# Fitting a minibinder to a greasy patch with a charged rim

How does a small protein cover an oily surface while satisfying the charges around it? That was the problem posed by a carboxypeptidase regulatory-like domain-containing protein from Botrimarina, whose strands expose hydrophobic side chains between loops bearing arginine, lysine and aspartate.

Target sequence: MAVGCGGPTAQVSGHARFDDGSPIKGAVRSIIFVPTDDTTAEVRQSASGSIADDGSFTLVRRKAGDGVYKGKYAVTFMILKDPKAGGLLVPEKYTFRDDTPFTVEVTGDRDDLLFELEKP

Starting minibinder, 67 residues: QKRELELVIVPIPLSDEDLEEAYEIYDKYREEILEEAKKGREDGRPYVVIEYEGKEYLLVLNPYRRR

All structures and binding outcomes here came from computation, and none was measured. A script chose the edits, applying each pair to the current lead, the best design so far. Residues belong to the binder unless labelled as the target's.

## 1. L19F/N62F

L19, in the second helix, rested against target R62, and loop residue N62 against target V34. The candidate was predicted to bind more weakly. It yielded no reliable pose, so crowding by the aromatic rings was only a guess.

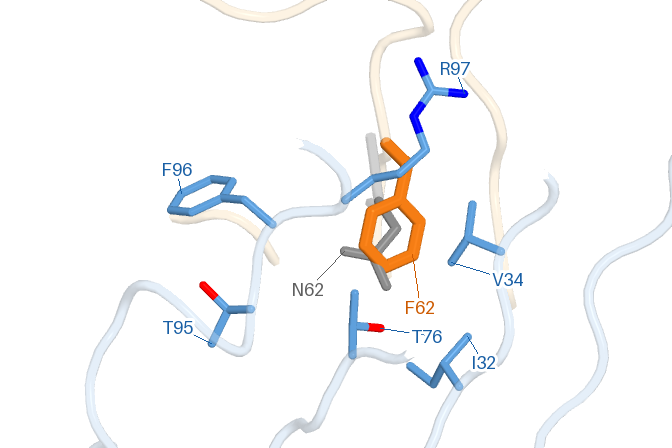
N62F near target V34, T76 and F96, with the old side chain gray, the new one orange and target residues blue. In every panel, a dashed line is a polar contact in that particular model; only those that persist from model to model count as bonds in the text.

## 2. L19D/Y47G

L19 changed alongside Y47, a second-strand residue covering target M78 and L80. These edits were expected to reduce affinity sharply. No dependable complex emerged, but both removed hydrophobic surface, and glycine may also have loosened the strand.

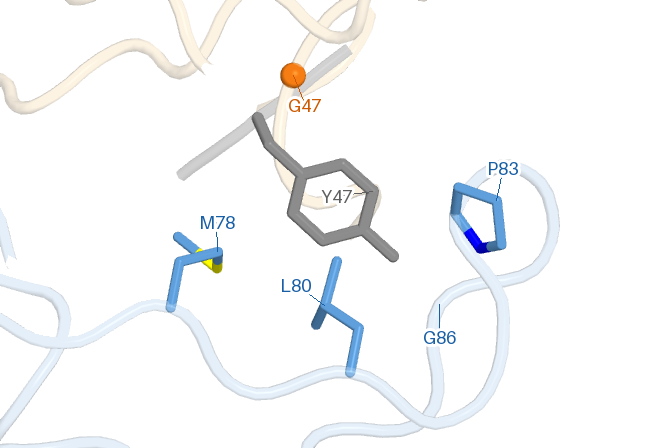
Y47G beside target M78, L80 and P83.

## 3. V8D/R66K

V8, in the first helix, touched target V34, while R66 in the tail grazed target D98 and D99. Predicted to bind more tightly, this candidate became the current lead.

D8 hydrogen-bonded to target S46, K66 had no lasting partner, and Y64 settled against target R44. Aspartate plausibly suited this polar rim, though neither edit was tested alone.

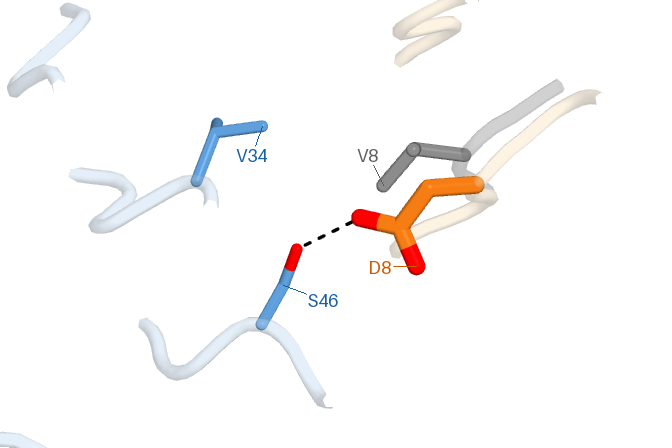
V8D with target V34 and S46.

## 4. K2S/V60A

K2, in the first helix, made no stable contact, while third-strand V60 pressed on target I32 and M78. The pair was expected to enhance affinity greatly and was carried forward into the current lead.

S2 stayed free, and A60 only brushed valine's former partners. However, I12 now lay against target S30 and M78, and D8 traded its hydrogen bond for a salt bridge to target R97. A smaller residue at 60 may have let its neighbours seat better.

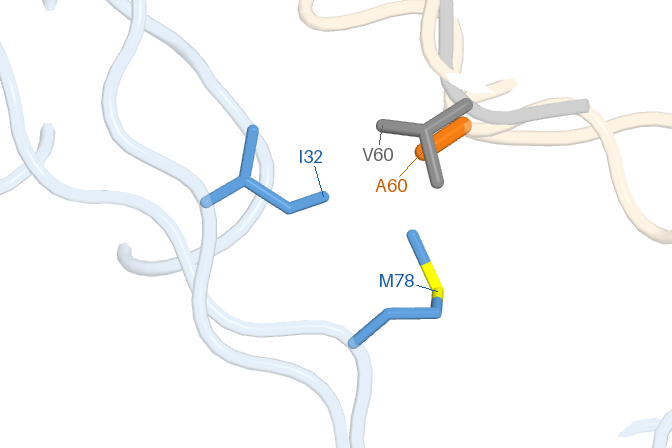
V60A facing target I32 and M78.

## 5. V10H/L19E

First-strand V10 sat on target I32, and L19 on target V60 and R62. Predicted binding became much weaker. H10 hydrogen-bonded to target S46 and S48, but E19 scarcely reached leucine's partners. The new bonds probably could not repay the lost packing and the cost of burying a polar ring.

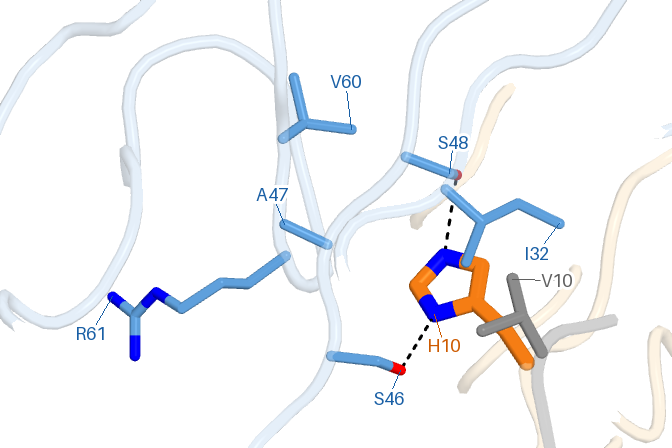
V10H among target I32, S46 and S48.

## 6. D8V/I12N

D8 formed salt bridges with target R44 and R97, while first-strand I12 contacted target S30 and M78. Replacing both was expected to hurt badly.

The binder shifted, with V8 on target I32 and N12 hydrogen-bonded to the backbone of target A27. L14 left target P83, and E20 lost its backbone bond to target R62. The original residues likely helped hold the interface in register.

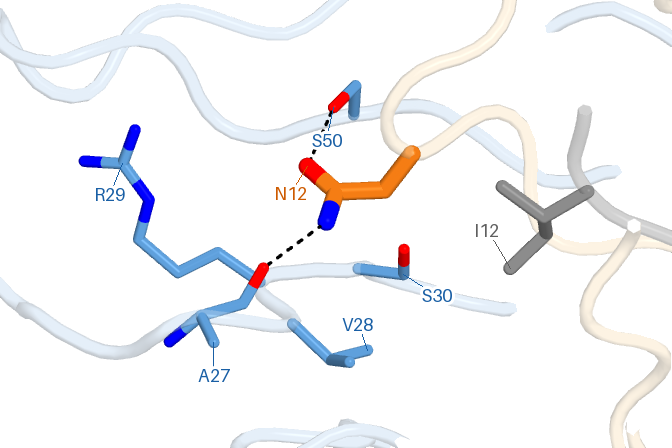
I12N near target A27, V28 and S30, with the old binder overlaid on the new pose.

## 7. I12D/L19F

I12 lay against target S30 and M78, and L19 against target V60 and R62. This candidate was predicted to bind far more weakly. No trustworthy pose was available to explain why, although burying aspartate beside methionine would probably be costly.

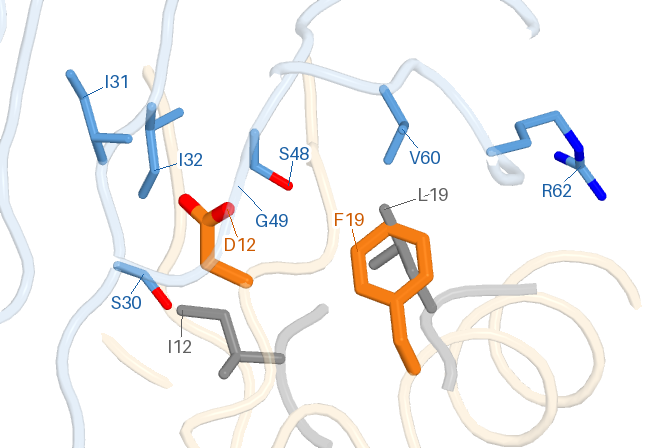
I12D and L19F overlaid on the earlier pose, near target S30, I32, V60 and R62.

## 8. V10M/R65L

V10 touched target I32. In the tail, R65 formed salt bridges with target E92 and D99, leaned on target F96 and made a backbone hydrogen bond with target D98. Expected affinity fell steeply.

M10 moved onto target S46, A47 and S48, while L65 found no stable partner. Leucine cannot pair with acids, which likely contributed.

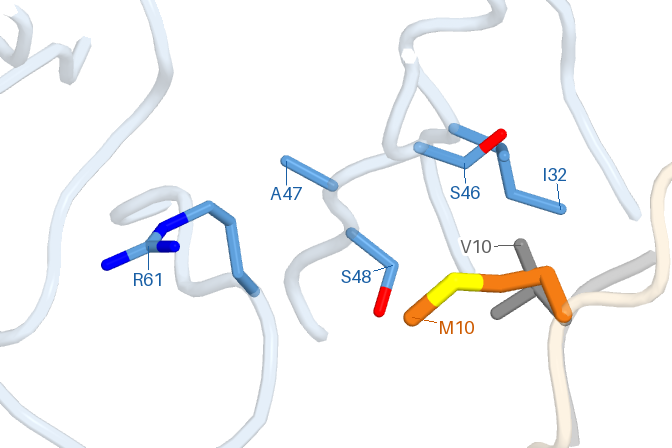
V10M beside target I32, S46, A47 and S48.

## 9. D8V/R65E

D8 paired with target R44 and R97, and R65 with target E92 and D99. The edits were expected to reduce affinity severely. V8 merely skimmed target S46, as E65 did target D98. Both charge matches were gone, and the acidic patch probably repelled glutamate.

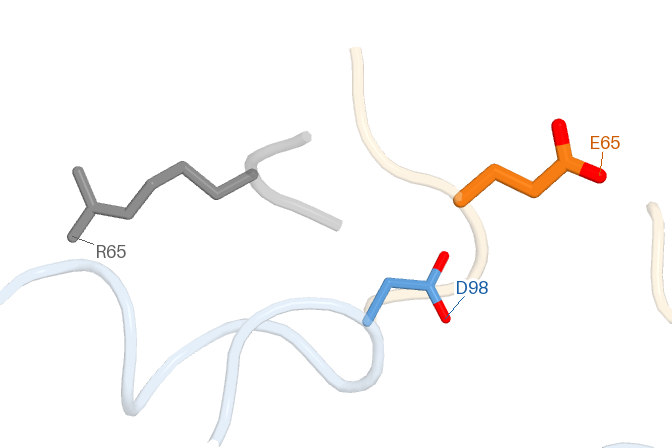
R65E near target D98, with the old binder overlaid on the new pose.

## 10. E20K/D27N

In the second helix, E20 touched target K63 and shared a backbone hydrogen bond with target R62, which also formed a salt bridge with D27. Much weaker binding was predicted. The pose was unresolved, but making the helix more positive beside a basic loop was a plausible cause.

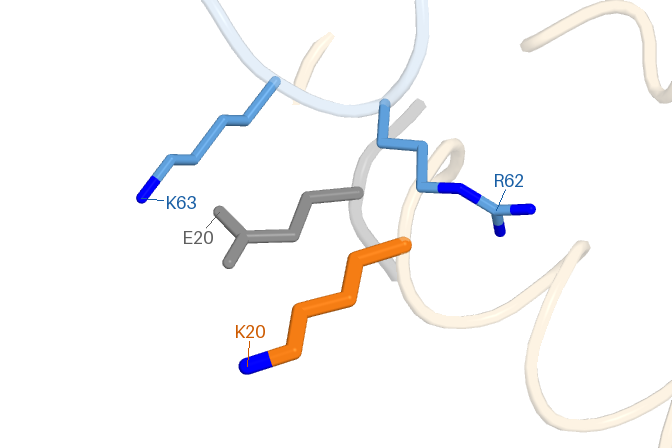
E20K with target R62 and K63.

## 11. E20K/P46N

E20, beside target R62 and K63, changed with P46, a loop residue resting on target T95. The combination was expected to hurt considerably.

K20 kept the backbone bond but lost target K63. N46 hydrogen-bonded to target T95 and touched target F96, while P63 lost its backbone bond to target R97. Charge repulsion, a floppier loop or both could have been responsible.

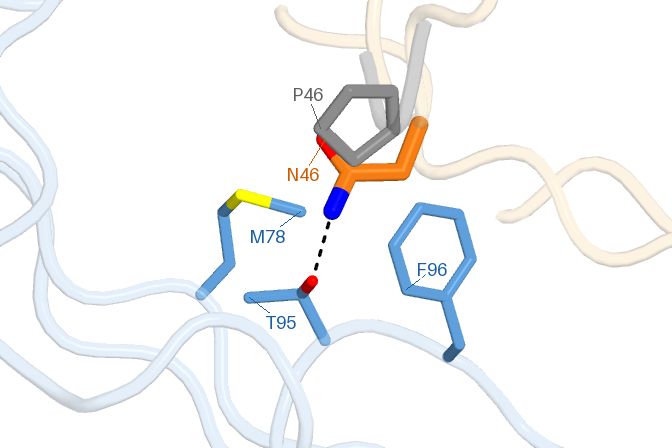
P46N near target M78, T95 and F96.

## 12. Y23F/P63I

Second-helix Y23 leaned on target R62. P63, in the tail, contacted target F96 and the backbone of target R97. The candidate was predicted to bind much more weakly.

F23 preserved its packing, whereas I63 only grazed target V34 and R97. That suggested, without proving, that proline's rigid ring had positioned the tail.

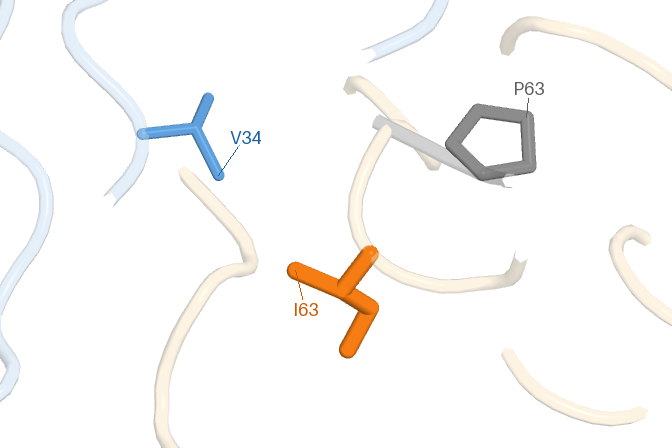
P63I near target V34, with the old binder overlaid on the new pose.

## 13. Q1N/A60V

Terminal Q1 had no regular partner, and A60 lightly touched target I32 and M78. A large drop in affinity was expected.

N1 remained free. V60 regained its packing, but I12 lost target S30 and M78, and D8 lost target R97. This mirrored candidate 4, supporting the idea that bulk at 60 cost better contacts elsewhere.

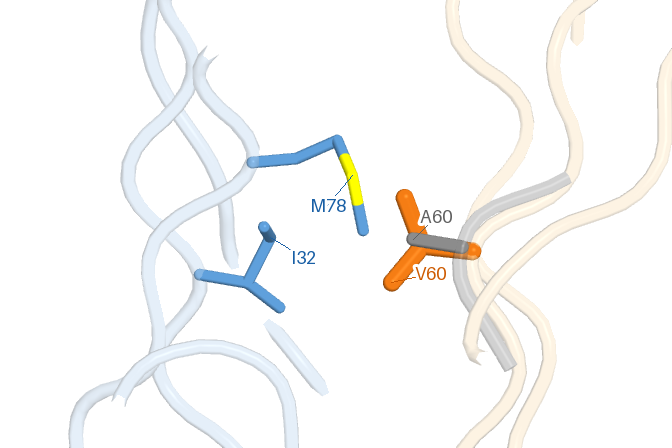
A60V facing target I32 and M78.

## 14. D27M/P46I

D27 formed a salt bridge with target R62, and P46 met target T95. Changing them was expected to hurt greatly. I46 spread across target M78, L88, T95 and F96, but M27 disengaged and I12 lost its packing. The added hydrophobic contact apparently could not offset those losses.

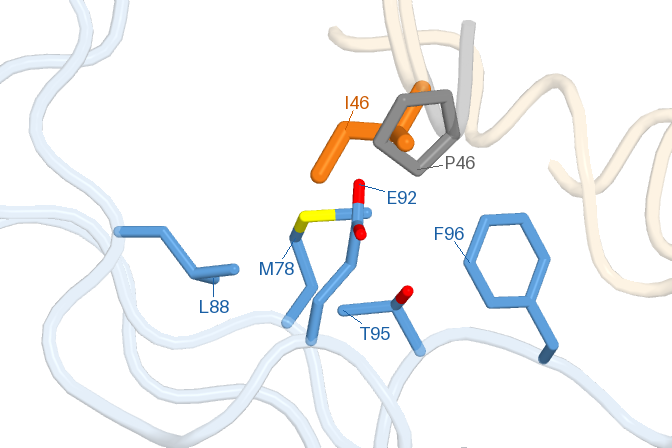
P46I among target M78, L88, T95 and F96.

## 15. E24D/Y47V

Second-helix E24 just reached target R62, while Y47 covered target M78 and L80. The prediction was for far weaker binding. D24 gained a salt bridge to target R62, but V47 retained only target L80 and the binder shifted. As with glycine, losing the broad ring seemed the likelier problem.

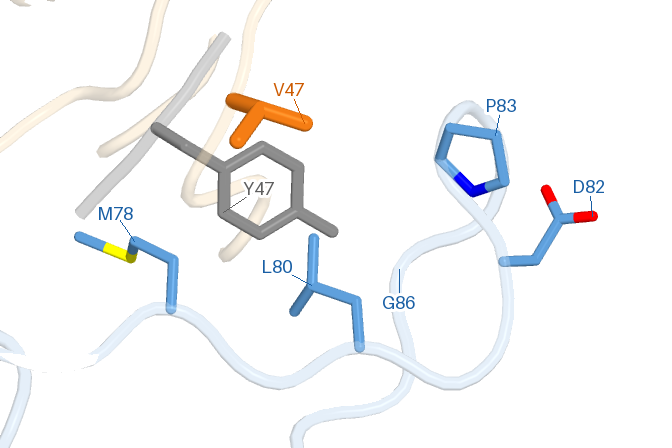
Y47V beside target M78, L80 and P83.

## 16. E4K/E24D

E4, in the first helix, brushed target R44, as E24 did target R62. This pair was expected to reduce affinity. D24 again made its salt bridge, but K4 had no lasting contact and I12 lost target M78. Lysine may have been unwelcome near target R44.

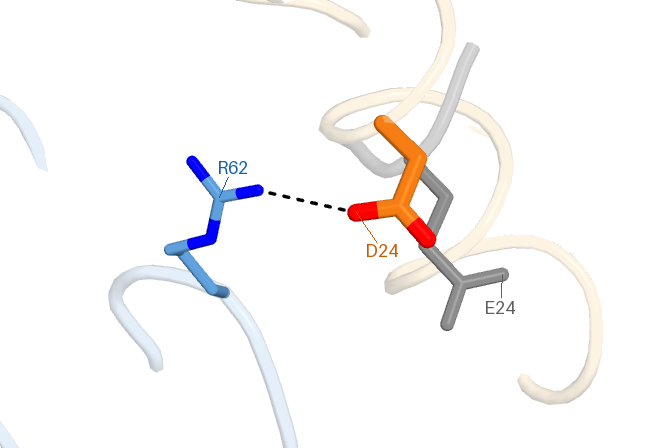
E24D with target R62.

## 17. E24K/R65P

E24 skimmed target R62, while R65 engaged target E92, F96, D98 and D99. The candidate was predicted to bind far more weakly. Neither replacement held a contact. Proline offers no charge or backbone NH, so losing the tail's anchor was again a likely cause.

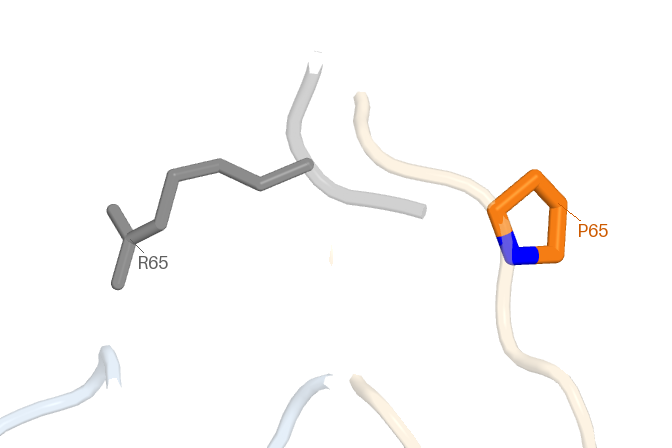
R65P, with the old binder overlaid on the new pose.

## What this target wants

Candidate 4 was the best overall. Carrying K2S/V8D/V60A/R66K, it was predicted to bind far more tightly than the starting design.

Final sequence: QSRELELDIVPIPLSDEDLEEAYEIYDKYREEILEEAKKGREDGRPYVVIEYEGKEYLLALNPYRKR

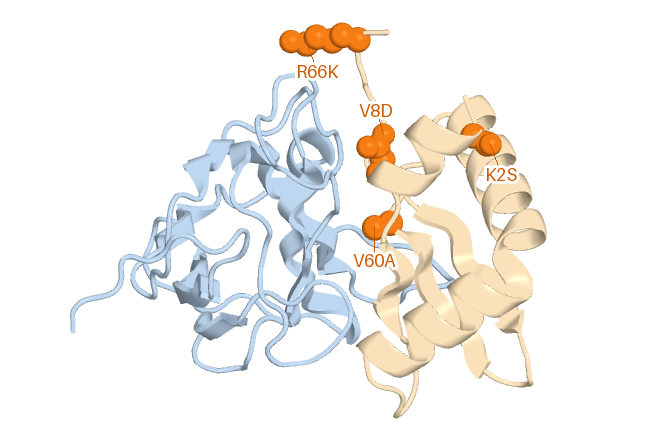
The final complex, with the target pale blue, the binder pale orange and side chains changed from the start as orange spheres.

Because edits came in pairs, preferences at single positions remained inferences. Over target I32, M78 and L80, the predictions favored hydrophobic V10 and I12, aromatic Y47, and a small alanine at 60 that seemed to leave room for the rest.

Around the rim, they favored complementary charges: D8 for target R44 and R97, R65 for target E92 and D99, and acidic E20 and D27 by target R62 and K63. L19 and Y23 supplied packing against that basic loop, while prolines at 46 and 63 probably held the binder's own loops in shape.

The predictions argued against polar residues on the hydrophobic strands, extra bulk at 60, acidic or aromatic replacements for L19, and removing or reversing the matched charges. Even a new hydrogen bond or broader packing was no bargain when established contacts were lost elsewhere.